# Substitutions in an antibody Fv against a TfoX/Sxy family protein

The target is a TfoX/Sxy family protein from an Omnitrophica bacterium.

Target sequence: MTHKIRNLGPVSMEWLNAVGVFTLDDLKRQGAVKVYQKTKDKRFNVSLNLLYAMEAAVRNIDWRALPLAVKQELKDKVQ

Starting Fv: VH: EVQLVQSGAEVKKPGESLKISCKGSGYTFTDDNIGWVRQMPGKGLEWMGIIFPYTNIIRYSPSFQGQVTISADKSISTAYLQWSSLKASDTAMYYCAREDDDWFAFDFWGQGTLVTVSS VL: DIVMTQSPDSLAVSLGERATINCKSSQSLLDPDGSINLLAWYQQKPGQPPKLLIYWASTRASGVPDRFSGSGSGTDFTLTISSLQAEDVAVYYCQQSVELPLTFGQGTKVEIK

The predicted pose of the binder on its target:
């Protein structure tokens, strides 16, 4: 059964597909930070919101509910 | 038909506790979120917090963190807002509202619960 | 926190004339996809709960008359009532849902001139 990844819309999924991420399991295996860097390396116009949305998806929560401490940790890893 | 039915108006004294309810019907309760909104007399709308019933995660506005408790009982499709010790400044209209999980907007609102706190 | 600022605070418009309400956010309201503005408009008539008019900045909710339209992108948004009716006398609020805490504008009271 095909299902969208939570928090990610069609544009984000196009970016993820372009870097070899097609399913939630693919995203879990690589992790949000690595996938984010791959999308940046492809020069897609991505933002930190994509990073937060992917991490929240791995945790099966709404991206707006991601703890501030987790957001800061993610931000530090990509900057 | 989606409905949110709130408990009735309350008249309380400072220091008393209160728990008000919001019962959802006409939809699957865990598919969408429930937010609480305060409106002080003659004032605008203030978001107090939200419960994500699917994951049972609760998030508060900083202004209301530690001042109220949001909870839900999924078995009866009901969300709650409660105070352990009311203040006169808690006098207001309190709304619950459903946030559609695709639209991210409050598409259905309860009728409101007027809480009056006076000595 | 995202601050939502509406203008004007109040507005008097003759029946059948256009009413325009502006809403400005302190940050972009684009969703993680970068394609949808998470901005809603609500109408609140005296003694009633708010009612959703517009979501995603420009999409009318079910049952909302065509005279209501929303526009804008990023941080600048507009609600337009193309031909004001008597039943449109209300307070109008914009609200962002892109990050917590969710925040409302201060409201714009619309009256008949």
């Amino acid at each position: 059964m095909t299902h969208k990844i939570r928090n990610l819309g069609p544009v984000s999924m196009e970016w993820l597909n372009a870097v070899g991420v097609f399913t939630l399991d693919d995203l879990k295996r690589q992790g949000a930070v690595k996938v984010y860097q791959k999308t940046k390396d492809k020069r897609f116009n991505v933002s930190l919101n994509l990073l937060y949305a992917m991490e929240a998806a791995v945790r099966n929560i709404d991206w707006r509910a991601l703890p501030l401490a987790v957001k800061q940790e993610l931000k530090d890893k990509v900057q | 038909e989606v409905q949110l039915v709130q408990s009735g108006a309350e008249v309380k004294k400072p220091g008393e506790s209160l728990k008000i309810s919001c019962k959802g019907s006409g939809y699957t309760f865990t598919d969408d979120n429930i937010g609480w909104v305060r409106q002080m007399p003659g004032k605008g709308l203030e978001w107090m917090g939200i419960i994500f019933p699917y994951t049972n995660i609760i998030r508060y506005s900083p202004s209301f963190q530690g001042q109220v408790t949001i909870s839900a009982d999924k078995s009866i499709s009901t969300a709650y807002l409660q105070w352990s010790s009311l203040k006169a400044s808690d006098t207001a209209m309190y709304y619950c509202a459903r946030e559609d999980d695709d639209w991210f907007a409050f598409d259905f609102w309860g009728q409101g619960t007027l809480v009056t706190v006076s000595s | 926190d995202i601050v939502m600022t509406q203008s004007p605070d109040s507005l008097a418009v003759s029946l059948g004339e256009r009413a325009t309400i502006n809403c400005k956010s302190s940050q972009s309201l684009l969703d993680p996809d970068g394609s949808i503005n998470l901005l809603a408009w609500y109408q609140q008539k005296p003694g009633q709960p708010p009612k959703l008019l517009i979501y995603w900045a420009s999409t009318r909710a079910s049952g909302v008359p065509d005279r209501f339209s929303g526009s804008g992108s990023g941080t600048d948004f507009t609600l337009t009532i193309s031909s004001l009716q008597a039943e449109d006398v209300a307070v109008y609020y914009c609200q962002q849902s892109v990050e917590l805490p969710l925040t409302f504008g201060q409201g714009t009271k619309v009256e008949i001139k």

Every structure and every effect on binding described here is a computed prediction, not a measurement.

## 1. H:p.Phe104Glu

H:p.Phe104Glu is flagged for a large predicted affinity loss against the starting design, our first template. (H: and L: mark the binder's heavy and light chains, each numbered sequentially; unprefixed residues are the target's.)

In CDR-H3, H:Phe104 rests against Trp63 and Arg64. Glutamate forms a salt bridge with Arg64 but leaves Trp63 and sits near the negative Asp62, while L:Val98 loses its backbone hydrogen bond to Trp63. Putting an acid here probably costs more than the salt bridge repays.

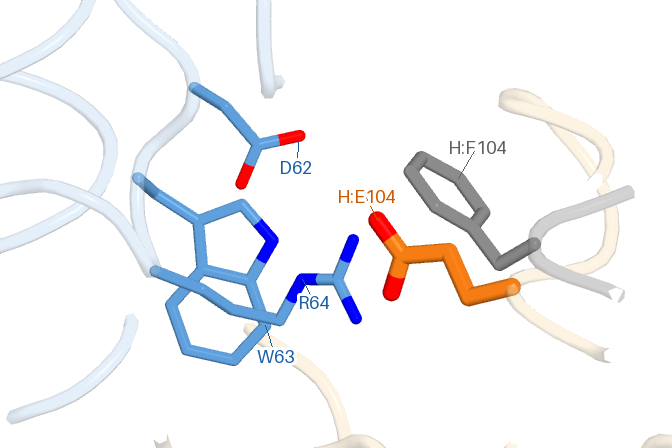
H:p.Phe104Glu, with the old side chain in gray, the new one in orange, and target residues Asp62, Trp63 and Arg64 in blue. In every panel, a dashed line is a polar contact in that particular model; only those that persist from model to model count as bonds in the text.

## 2. H:p.Phe104Trp and L:p.Glu99Gln

Once H:p.Phe104Trp and L:p.Glu99Gln are made, the binder is expected to grip more loosely than the template does.

Tryptophan keeps the packing against Trp63 and Arg64, and L:99, in CDR-L3, only grazes Arg64 as either residue. The larger ring may fit less well, or the lost charge may matter, but the contacts do not settle it.

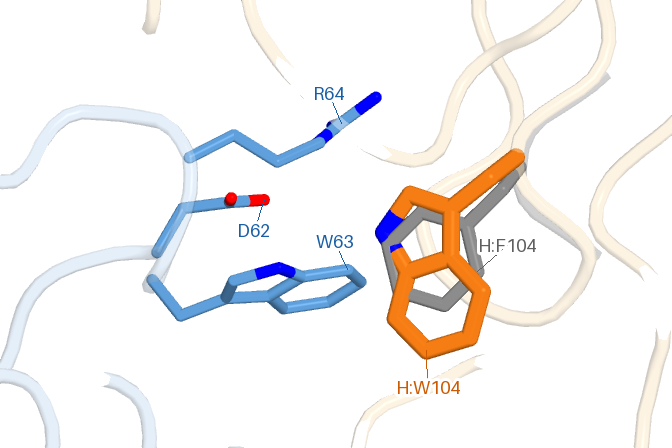
H:p.Phe104Trp beside target Asp62, Trp63 and Arg64.

## 3. H:p.Glu99Met

The computed result for H:p.Glu99Met is much weaker binding.

H:Glu99, in CDR-H3, forms a salt bridge with Arg64. Methionine has a similar reach but no charge, and the variant cannot be placed reliably on the target. This suggests that the charge pair anchors the complex.

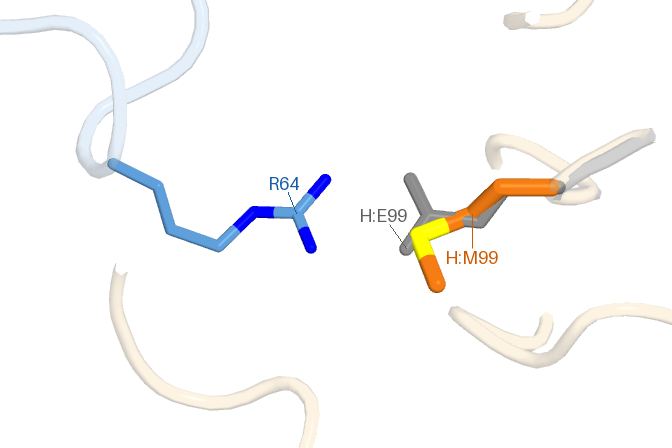
H:p.Glu99Met overlaid on the template's pose, with target Arg64.

## 4. H:p.Asn33Glu and H:p.Ile57Tyr

Predicted binding by the variant carrying H:p.Asn33Glu and H:p.Ile57Tyr trails far behind the template's.

H:Asn33, in CDR-H1, has only marginal contact with Arg64, while H:Ile57, in CDR-H2, lies against Ile61. No dependable binding geometry emerges for the variant. Tyrosine might crowd the hydrophobic contact, but either substitution could be responsible.

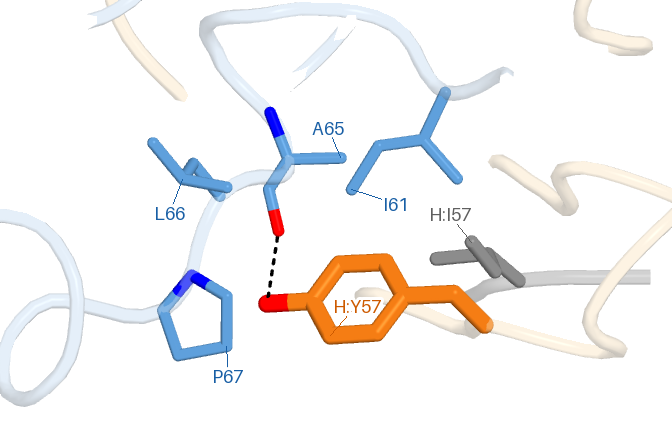
H:p.Ile57Tyr with target Ile61, Ala65, Leu66 and Pro67.

## 5. H:p.Pro53Leu and H:p.Asp100His

H:p.Pro53Leu and H:p.Asp100His are together flagged for a predicted affinity gain, and this variant becomes the template.

Neither position, in CDR-H2 and CDR-H3 respectively, touches the target consistently before or after. However, the neighbouring H:Asp101 no longer sits close to Asp62. The loops may have adjusted to ease that repulsion, though neither substitution can be credited alone.

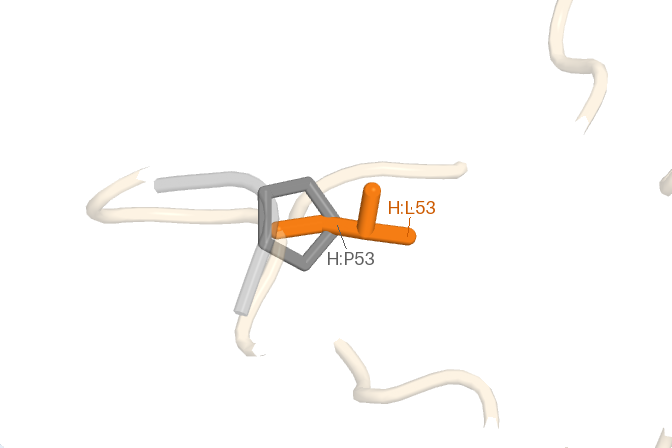
H:p.Pro53Leu, with no target residue near enough to draw.

## 6. H:p.Tyr54Arg and L:p.Ile36Lys

With H:p.Tyr54Arg and L:p.Ile36Lys in place, the binder is predicted to grip more tightly than the template, so both are carried forward.

H:Tyr54, in CDR-H2, brushes Arg6 and Asn60. Its replacement puts a positive charge near Arg6, which would ordinarily be unfavorable. L:36, in CDR-L1, has no lasting target contact as either residue. The contacts leave this gain unexplained.

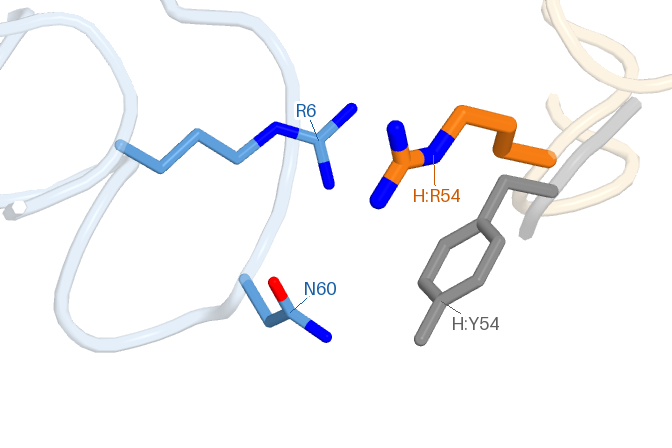
H:p.Tyr54Arg near target Arg6 and Asn60.

## 7. H:p.Phe52Val and L:p.Asp33Leu

Much weaker binding is computed for H:p.Phe52Val with L:p.Asp33Leu.

H:Phe52, in CDR-H2, presses against Asp62 and Ala65. L:Asp33, in CDR-L1, hydrogen-bonds to the backbone of Gly9, Val11 and Ser12 and to the Ser12 side chain. These residues lie at the start of a helix, where exposed backbone amides typically welcome a carboxylate. Leucine cannot supply those bonds, and valine lacks the ring's reach. Both losses could contribute, but the variant yields no trustworthy pose to inspect.

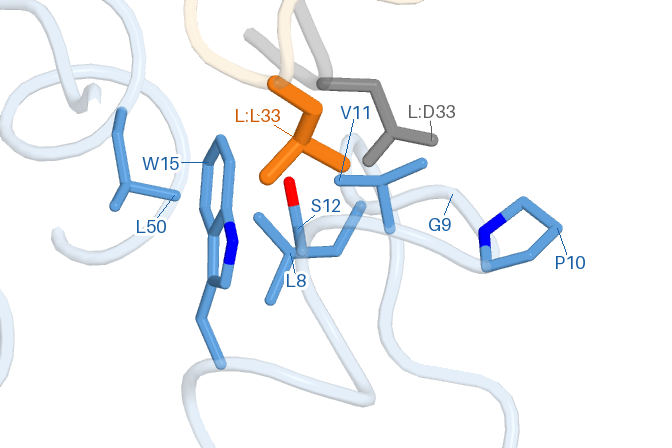
L:p.Asp33Leu overlaid on the template's pose, with target residues including Gly9, Val11 and Ser12.

## 8. H:p.Phe52Tyr

Modelled binding by the H:p.Phe52Tyr variant falls short of the template's.

Tyrosine keeps the packing against Asp62 and Ala65 and adds hydrogen bonds to Asp62 and Arg64. Elsewhere, H:Asp101 gains a salt bridge with Arg6, and H:Phe104 meets Asp62. These added contacts do not explain a loss. One possibility is that stripping water from the hydroxyl costs more than its new bonds return.

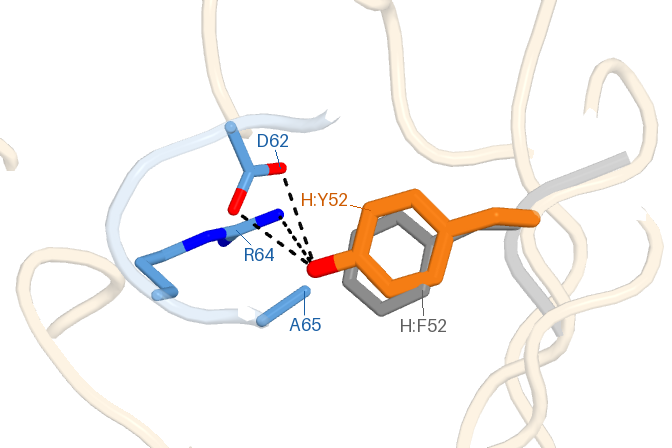
H:p.Phe52Tyr with target Asp62, Arg64 and Ala65, the template overlaid on the variant's pose.

## 9. H:p.Thr55Asp

The prediction flags H:p.Thr55Asp as an affinity gain, and the substitution joins the template.

H:Thr55, in CDR-H2, only skims Arg6, Asn60 and Ile61. Aspartate forms a salt bridge with Arg6, lies against Ile61 and hydrogen-bonds to the Asp62 backbone. H:Phe52 also gains packing against Arg64. An acid probably suits this spot because it can reach both a positive side chain and a backbone donor.

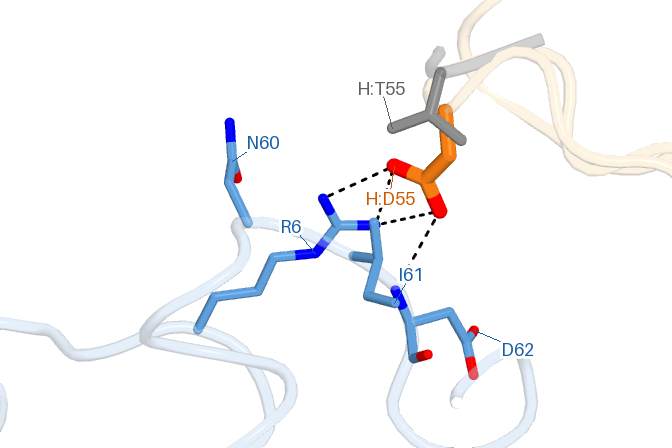
H:p.Thr55Asp among target Arg6, Asn60, Ile61 and Asp62.

## 10. L:p.Pro32Asn

Once L:p.Pro32Asn is made, the expected grip is looser than the template's.

L:Pro32, in CDR-L1, nestles against Asn49, Ala53 and Trp63. Asparagine keeps Ala53 and Trp63 but trades the Asn49 packing for a hydrogen bond to the Asn7 backbone. Proline's nonpolar ring may fit this patch better, and its rigidity may help position the adjacent L:Asp33.

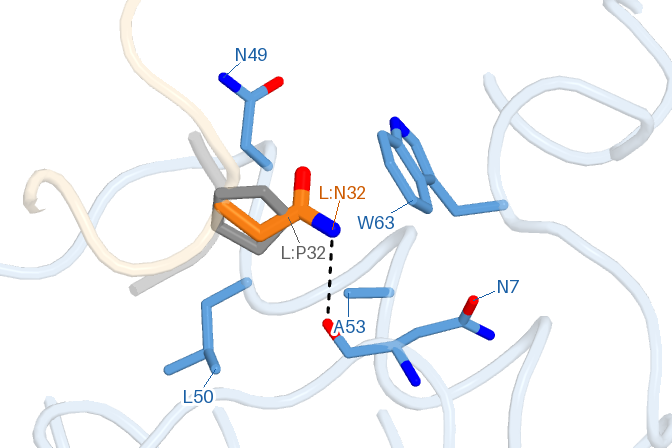
L:p.Pro32Asn with target Asn7, Asn49, Leu50, Ala53 and Trp63.

## 11. H:p.Asp101Ser

Computed binding is essentially unaltered by H:p.Asp101Ser, and the template keeps its aspartate.

Neither side chain at this CDR-H3 position engages the target steadily. H:Asp101 is already clear of Asp62 in this template, so there may be little repulsion left to relieve.

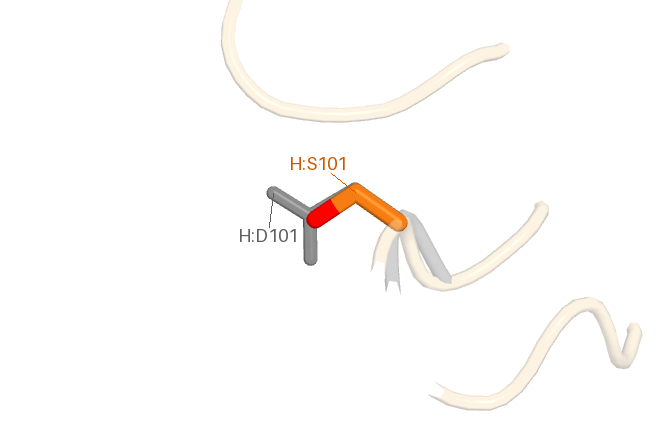
H:p.Asp101Ser, with no target residue within drawing range.

## 12. H:p.Phe104Ile

Predicted binding by the H:p.Phe104Ile variant resembles that of the template, which is retained.

Isoleucine gives up the ring's packing against Trp63 and Arg64 and just grazes the latter. L:Val98 exchanges its backbone hydrogen bond to Trp63 for packing, and H:Asp101 again approaches Asp62, so the contacts alone would suggest a loss. Variant 1 gives up the same interactions with Trp63 and fares far worse. That points to glutamate's charge as the problem there, although the templates differ.

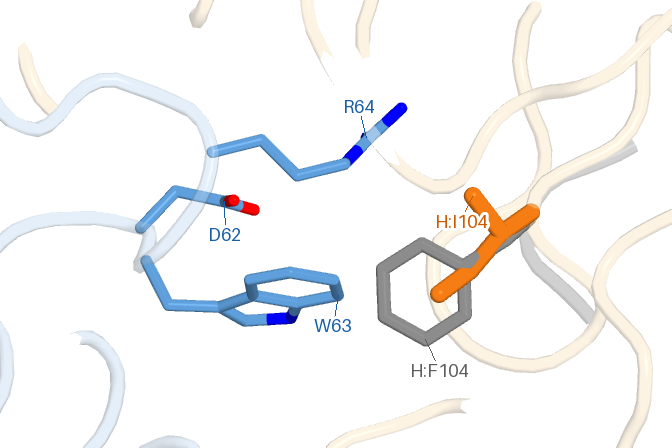
H:p.Phe104Ile beside target Asp62, Trp63 and Arg64.

## 13. H:p.Asn56Asp

H:p.Asn56Asp is flagged as making little difference to predicted affinity and is not carried forward.

Neither residue holds a stable contact with the target. Compare H:Asp55, next door in CDR-H2: an added negative charge seems useful in this loop only where it reaches a partner.

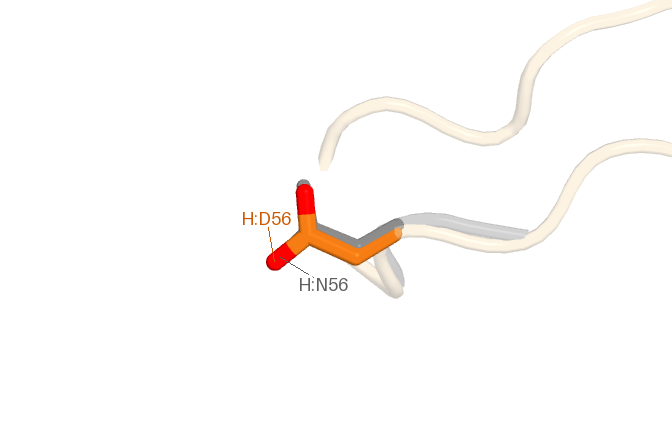
H:p.Asn56Asp, with no target residue close enough to show.

## 14. H:p.Phe52Lys and L:p.Leu38Tyr

After H:p.Phe52Lys and L:p.Leu38Tyr, the binder is predicted to grip far more loosely than the template does.

Lysine loses phenylalanine's packing against Asp62, Arg64 and Ala65 and brings a positive charge near Arg6. H:Asp55 also loses its hold on Ile61 and the Asp62 backbone. L:38, in CDR-L1, rests against Trp63 as either leucine or tyrosine. The visible disruption centres on CDR-H2, but the two effects are not separated.

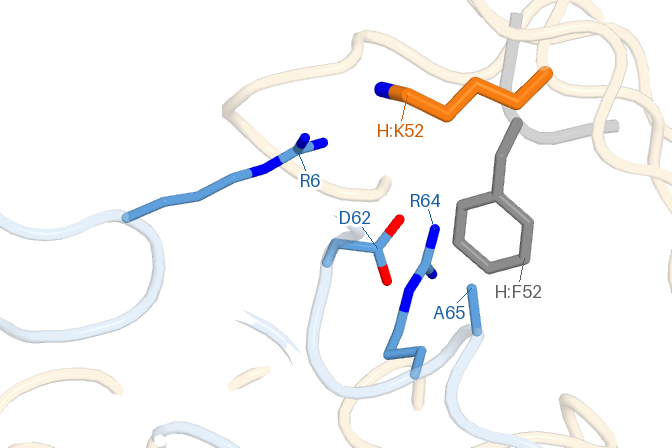
H:p.Phe52Lys with target Arg6, Asp62, Arg64 and Ala65.

## 15. H:p.Asp55Ser and L:p.Asp33Leu

For H:p.Asp55Ser with L:p.Asp33Leu, the computation gives much weaker binding.

Serine loses the Arg6 salt bridge and the Asp62 backbone bond, keeping only faint contact with Ile61, and H:Phe52 comes away from Arg64. Leucine lies against Leu8 and Gly9 but forfeits aspartate's hydrogen bonds at the start of the helix. The new nonpolar contact apparently cannot offset these combined losses.

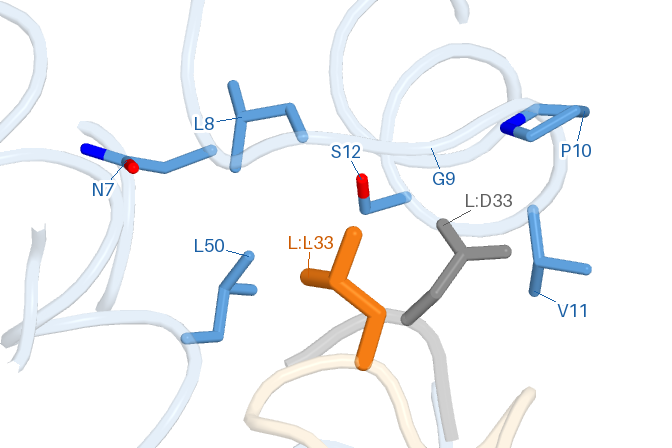
L:p.Asp33Leu with target residues including Leu8, Gly9, Val11 and Ser12.

## 16. H:p.Asp55Ala

Modelled binding by the H:p.Asp55Ala variant trails the template's.

Alanine scarcely reaches Asn60 and Ile61. The Arg6 salt bridge and Asp62 backbone bond disappear, as does the packing of H:Phe52 against Arg64, supporting the carboxylate as the source of the gain in variant 9. The drop is smaller than in variant 15, which hints that L:Asp33 matters too, though alanine and serine are not equivalent.

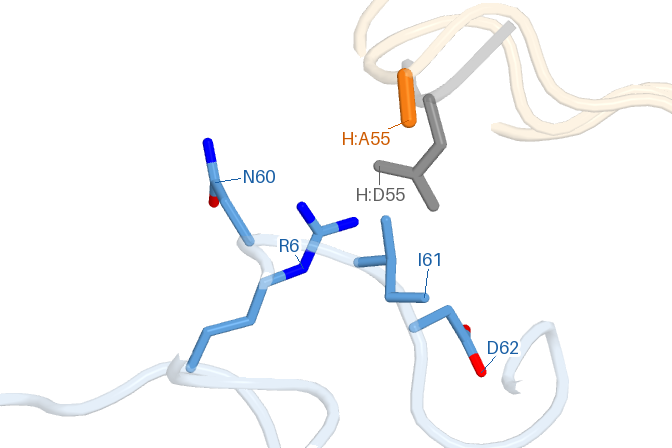
H:p.Asp55Ala among target Arg6, Asn60, Ile61 and Asp62.

## The final design

The best design is variant 9, which carries H:p.Pro53Leu, H:p.Tyr54Arg, H:p.Thr55Asp, H:p.Asp100His and L:p.Ile36Lys. It is predicted to bind far better than the starting Fv, and its interface is modelled with confidence.

Final Fv: VH: EVQLVQSGAEVKKPGESLKISCKGSGYTFTDDNIGWVRQMPGKGLEWMGIIFLRDNIIRYSPSFQGQVTISADKSISTAYLQWSSLKASDTAMYYCAREHDDWFAFDFWGQGTLVTVSS VL: DIVMTQSPDSLAVSLGERATINCKSSQSLLDPDGSKNLLAWYQQKPGQPPKLLIYWASTRASGVPDRFSGSGSGTDFTLTISSLQAEDVAVYYCQQSVELPLTFGQGTKVEIK

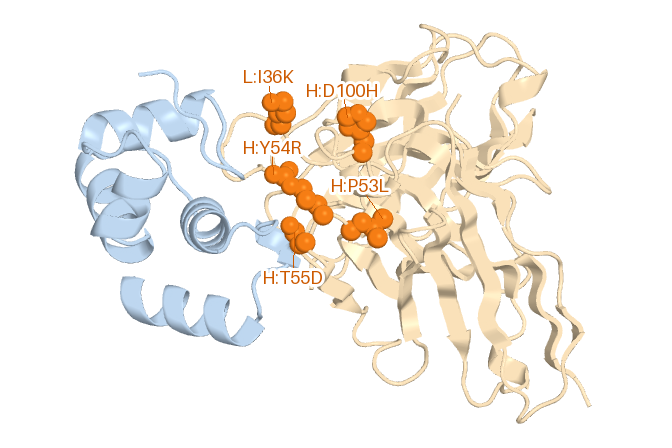
The final complex, with the target in pale blue, the binder in pale orange and side chains that differ from the start as orange spheres.

## What this target wants from a binder

The predictions favor a binder that surrounds the target's Ile61 to Ala65 stretch and places acids precisely: H:Glu99 against Arg64, H:Asp55 between Arg6 and the Asp62 backbone, and probably L:Asp33 at the helix start around Gly9 to Ser12.

For packing, they favor phenylalanine at H:52, proline at L:32 and a nonpolar side chain at H:104, where isoleucine does about as well as phenylalanine. H:Ile57, L:Leu38 and L:Leu100 add further packing, while H:Arg59 and the backbones of L:Leu30, L:Ser97 and L:Val98 add hydrogen bonds, though none of these is tested alone. H:Leu53 with H:His100, and H:Arg54 with L:Lys36, are supported only as pairs.

The predictions disfavor removing the anchoring acids or putting charged or more polar side chains at H:52, H:104 and L:32, even when the replacement makes a new hydrogen bond or salt bridge.